# Design review: a helical minibinder against acyl carrier protein

The starting design was a 67-residue minibinder that laid its second and third helices against acyl carrier protein.

Target sequence: MQNREQILAMLTTILVDEFEIDADAITPDANLYEELDLDSIDAVDLVIKLQQLTGKKIQPDEFKSVRTVNDVVNAIEGLVKD

Starting binder sequence: SMGEIRRAADQLSDLLNRIEATDDIDEKISLSEQAVAILKDVRAKYGRARAQALFGQAVAEFIREIQ

Computed backbone of the complex, before any changes:
Amino acid sequence: MQNREQILAMLTTILVDEFEIDADAITPDANLYEELDLDSIDAVDLVIKLQQLTGKKIQPDEFKSVRTVNDVVNAIEGLVKD
Amino acid sequence: SMGEIRRAADQLSDLLNRIEATDDIDEKISLSEQAVAILKDVRAKYGRARAQALFGQAVAEFIREIQ
Repeated sequence: MQNREQILAMLTTILVDEFEIDADAITPDANLYEELDLDSIDAVDLVIKLQQLTGKKIQPDEFKSVRTVNDVVNAIEGLVKD
Repeated sequence: SMGEIRRAADQLSDLLNRIEATDDIDEKISLSEQAVAILKDVRAKYGRARAQALFGQAVAEFIREIQ
């Protein structure tokens, strides 16, 4: 899972299936909290799901600054690259 | 209802302590899922704003501990 397009597709599937977000609303620039209506509980749930899928620990500092879909893609890309 | 909230707080506290104590990744994930389920139940029963007021600091601590 190393292509940004593949990472975005995976993240989109999680947001649709697990968080019930309208696929039409999911764009790279979409704000997770202001536009996609996630809250801090959802953010924790998302982190847990991403750790399960990647097998990698996500550092809290990496997610404090995450605001957009693209920010999450960047964080995942960093985790899967050495 | 205050009894339910206290029980939820006690359960969260226990889960957070156990998450911190274990080195087993599978156990950390399982305990973390249980903690999220409690938080979601509180949000469903009392609304987003009240859940944040009651447990917002616990969520912040949880984020630090699931690293």

Binder K40, R43 and R48 formed salt bridges with an acidic patch made of target D37, D39, D42 and D45. Binder S32, L39, F62, I63 and I66 covered a hydrophobic strip of target I41, V44, V47 and I48, while binder I29 and E33 met target Q52. All structures and binding effects described here were computed, and none was measured.

Each variant carried one mutation and was compared with the baseline, the best design up to that point.

## K to Q at position 40

Under this variant, predicted interaction with the target was disfavoured, and the baseline stood. K40, on binder helix 2, had rested against target D45 and formed a salt bridge with it, despite the like charge of target K49 nearby. The glutamine variant could not be placed reliably on the target. The salt bridge was probably worth more than any relief from repulsion.

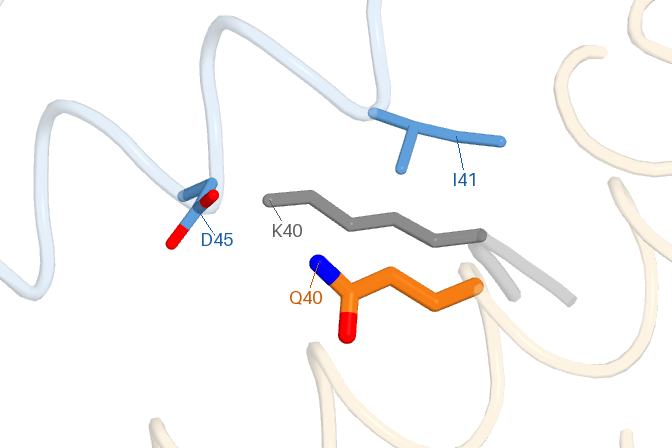
K to Q at binder position 40 beside target I41 and D45, with the old side chain in gray, the new one in orange and target residues in blue. Dashes in these pictures mark polar contacts in a single prediction; some don't hold up in repeat predictions, and the text doesn't count them.

## R to Y at position 43

The computed effect on binding was strongly negative, so arginine stayed. From helix 2, R43 had bridged to target D39 and D42 while lying against D39 and I41. The tyrosine variant gave no dependable pose. A neutral ring cannot replace a positive charge between two carboxylates, which likely accounts for the large loss.

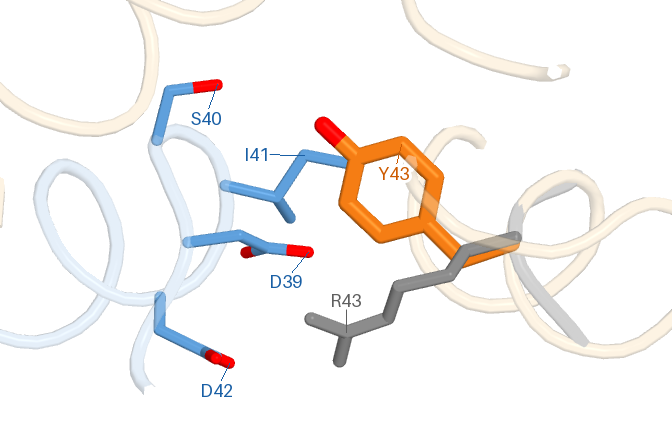
R to Y at binder position 43, laid onto the earlier pose, with target D39, S40, I41 and D42.

## I to F at position 25

When phenylalanine was introduced here, the modelled complex was tighter, and the variant became the baseline. I25, on helix 2, had only grazed target K57. F25 reached target Q51 and the loop residues G55, K56 and K57. The larger ring appeared to extend the interface enough to outweigh a lost contact between binder I63 and target P60.

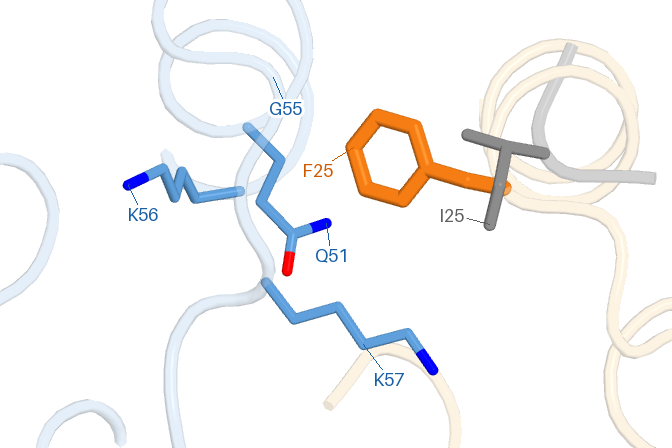
I to F at binder position 25, with target Q51, G55, K56 and K57.

## M to E at position 2

Predicted interaction with the target was essentially unaffected, and the mutation was not kept. Position 2 lies on helix 1, where neither side chain made a lasting contact with the target.

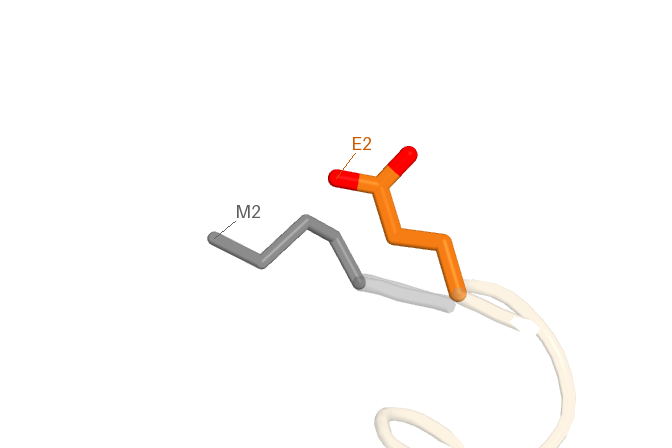
M to E at binder position 2, with no target residue near enough to draw.

## Q to K at position 52

The effect on computed binding was neutral, leaving the baseline unchanged. Binder Q52, on helix 3, had only brushed target S40 in the baseline, and lysine found no steady partner. Added positive charge seemed to offer little without a carboxylate to pair with.

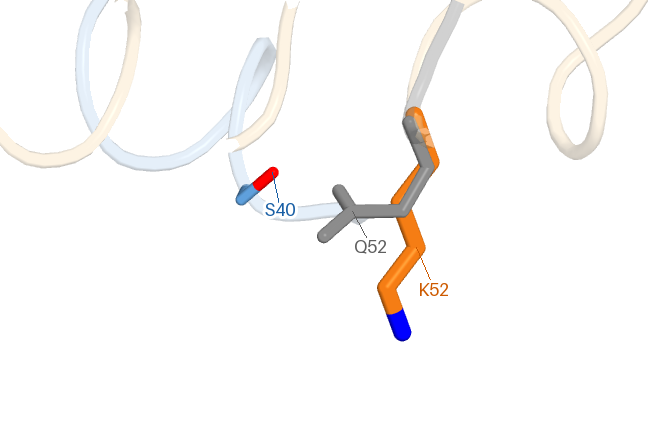
Q to K at binder position 52, with target S40.

## V to R at position 36

With arginine introduced, the predicted complex was weaker, and valine was retained. V36, on helix 2, had sat against target D45 and I48. R36 instead formed a salt bridge with target D39, and the binder adopted a different pose. The long, charged side chain may not have fitted where the compact valine had.

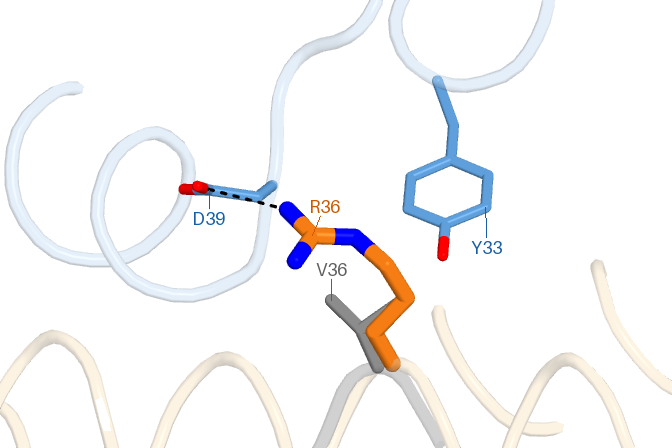
V to R at binder position 36, with the old binder laid onto the new pose, near target Y33 and D39.

## I to A at position 29

Under the alanine variant, modelled interaction was disfavoured, and the mutation was dropped. This helix 2 position still touched target Q52, but binder F25 lost target K56 and K57. Binder R48 gained packing against target D37, evidently without making up the difference. Isoleucine may have helped seat F25, one helical turn away.

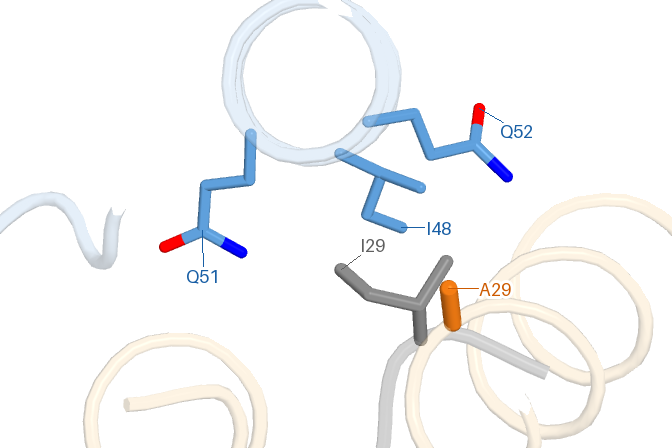
I to A at binder position 29, with target I48, Q51 and Q52.

## L to F at position 39

The effect on predicted binding was negative, so leucine stayed. Both side chains met target I41 from helix 2, and the contacts did not explain the loss. The rigid ring may simply have fitted less well.

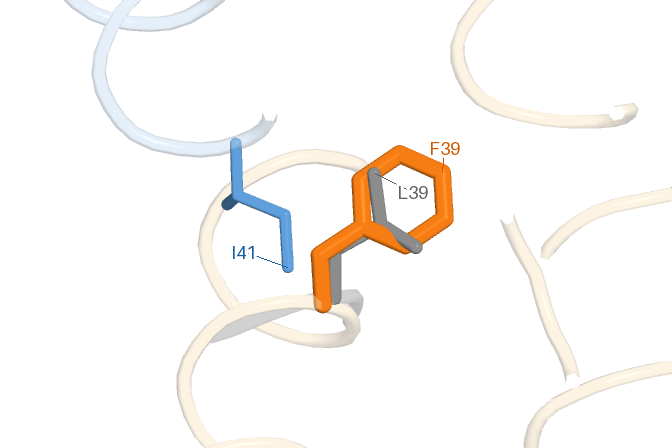
L to F at binder position 39, with target I41.

## I to F at position 29

When phenylalanine was introduced, the computed complex was weaker, and the baseline held. F29 added target I48 to the existing contact with Q52, but binder F25 lost target G55 and K56. Both a smaller and a larger residue had now loosened F25 from the loop, suggesting that isoleucine was well sized to support it.

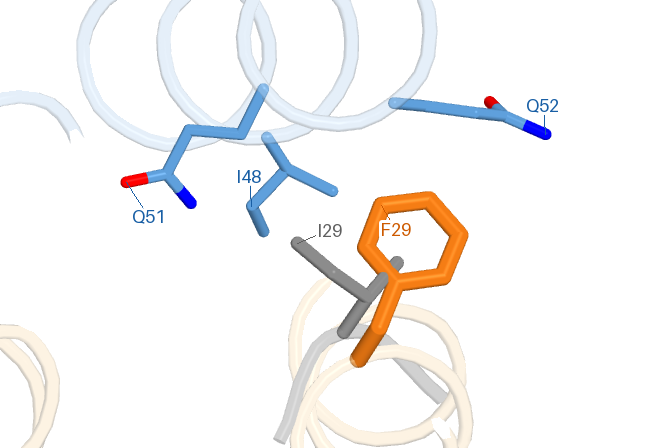
I to F at binder position 29, with target I48, Q51 and Q52.

## I to V at position 63

Modelled interaction was largely unaffected, and valine was not adopted. I63, on helix 3, had packed against target V44, which the shorter valine scarcely reached. That lone contact apparently contributed little.

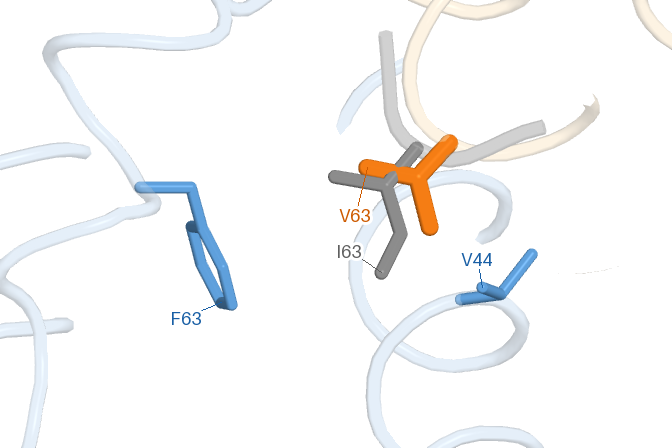
I to V at binder position 63, with target V44 and F63.

## E to Q at position 33

The predicted effect on binding was positive, and Q33 joined the baseline. Both residues hydrogen-bonded from helix 2 to target Q52, so no new contact explained the gain. Glutamine kept that bond while removing a negative charge, which plausibly suited an acidic target.

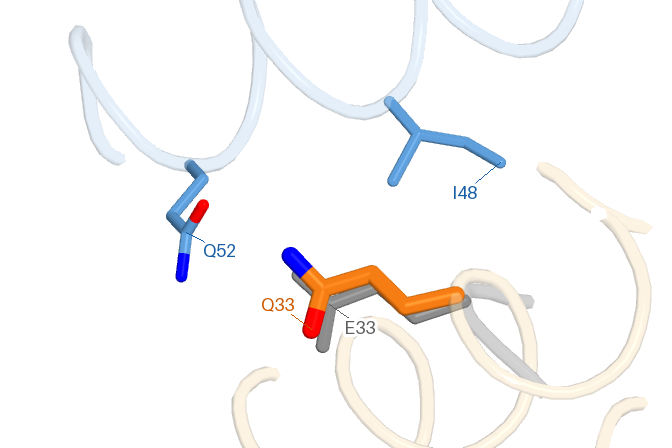
E to Q at binder position 33, with target I48 and Q52.

## E to L at position 65

With leucine introduced, the modelled complex was tighter, and the mutation was carried forward. Neither residue at this helix 3 position touched the target consistently, leaving the cause uncertain. Less negative charge or a more stable helix could have helped indirectly.

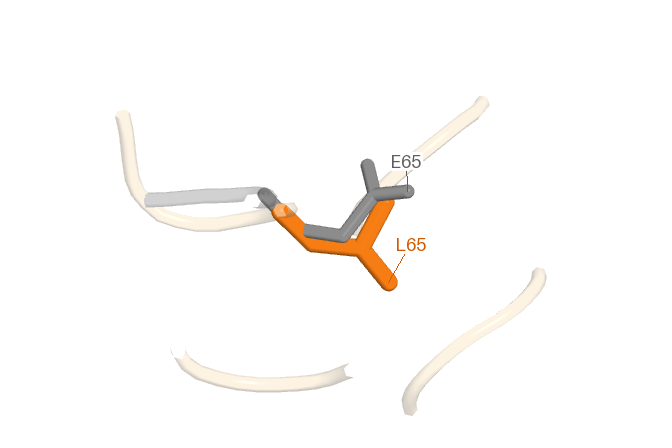
E to L at binder position 65, with no target residue near enough to draw.

## I to M at position 63

Under the methionine variant, predicted interaction was favoured, and it became the baseline. Isoleucine had reached only target V44, whereas M63 lay across A43, V44 and V47. Binder V59 also gained target I41, and binder I66 gained a backbone hydrogen bond to target Q51. Since shortening the side chain to valine had changed little, the benefit probably came from methionine's longer, more flexible reach.

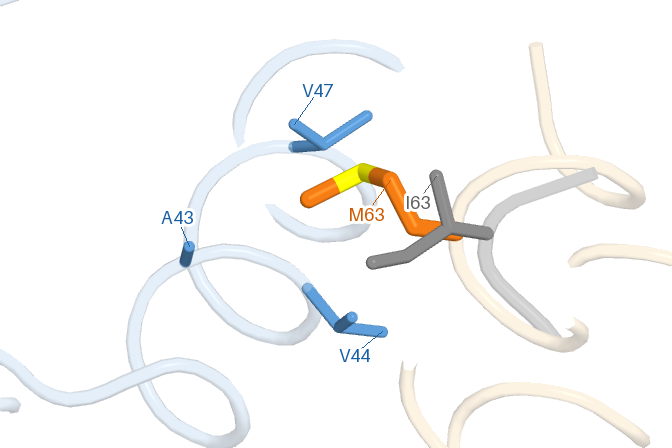
I to M at binder position 63, with target A43, V44 and V47.

## R to Q at position 48

The computed effect on binding was neutral, and arginine remained. R48, on helix 3, had formed salt bridges with target D37 and D39 and a hydrogen bond to the D37 backbone. Glutamine kept only the packing against D39. These bridges seemed to matter less than those of binder K40 and R43, perhaps because water competed with them more effectively.

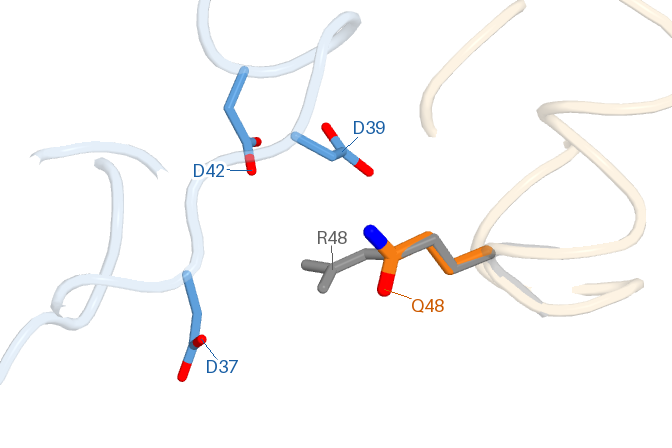
R to Q at binder position 48, with target D37, D39 and D42.

## S to T at position 32

When threonine was introduced, the predicted complex was far weaker, and serine was kept. Both residues touched target I48 from helix 2, but contacts shifted elsewhere. Binder F25 lost target Q51, G55 and K56, while binder Q33 gained I48 and binder F55 gained S40 and I41. The extra methyl group probably crowded a close approach between helices and moved F25 off much of its site.

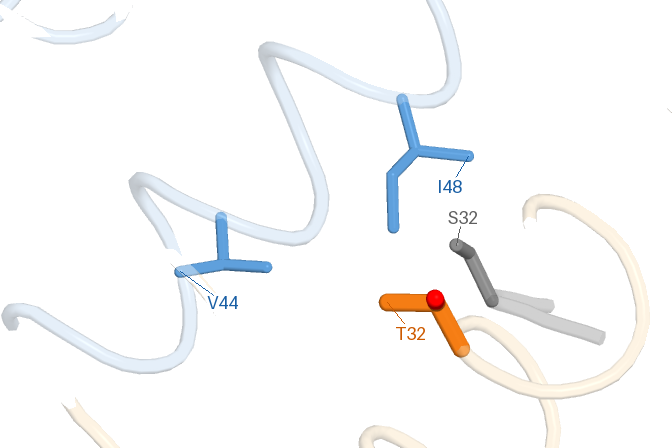
S to T at binder position 32, with target V44 and I48.

## Q to F at position 33

Modelled interaction was about the same under this variant, so Q33 stayed. Phenylalanine exchanged the hydrogen bond to target Q52 for packing against I48, K49 and Q52, apparently an even trade. The similar showing of two uncharged residues was consistent with glutamate's charge having been a liability.

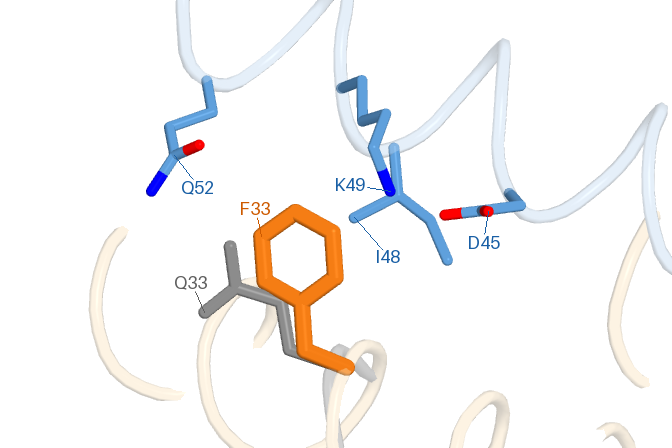
Q to F at binder position 33, with target D45, I48, K49 and Q52.

## The final design

The best design combined I to F at position 25, E to Q at position 33, I to M at position 63 and E to L at position 65. Its predicted binding was far better than that of the start, and its interface was modelled with confidence.

Final binder sequence: SMGEIRRAADQLSDLLNRIEATDDFDEKISLSQQAVAILKDVRAKYGRARAQALFGQAVAEFMRLIQ

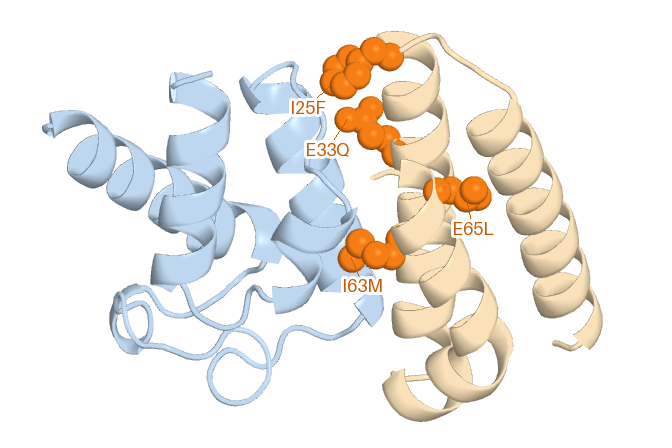
The final complex, with the target in pale blue, the binder in pale orange and the mutated side chains as orange spheres.

## What this target wants from a binder

The predictions favoured positive charge at binder positions 40 and 43, paired with target D45 and with D39 and D42, respectively. Charge at position 48 was dispensable, and adding it at 52 brought no benefit.

Hydrophobic reach was favoured at two places: an aromatic ring at binder position 25 against the target's G55 to K57 loop, and methionine at 63 across target A43, V44 and V47. Binder F62 and I66 also covered the hydrophobic strip but were not varied. Position 33 did best uncharged, and leucine was preferred to glutamate at 65 without a steady contact.

Along binder helix 2, the models favoured the existing fit of I29, S32, V36 and L39. The changes to avoid were resizing position 29, placing arginine at 36 or phenylalanine at 39, neutralising K40 and, above all, replacing R43 with tyrosine or enlarging S32 even to threonine.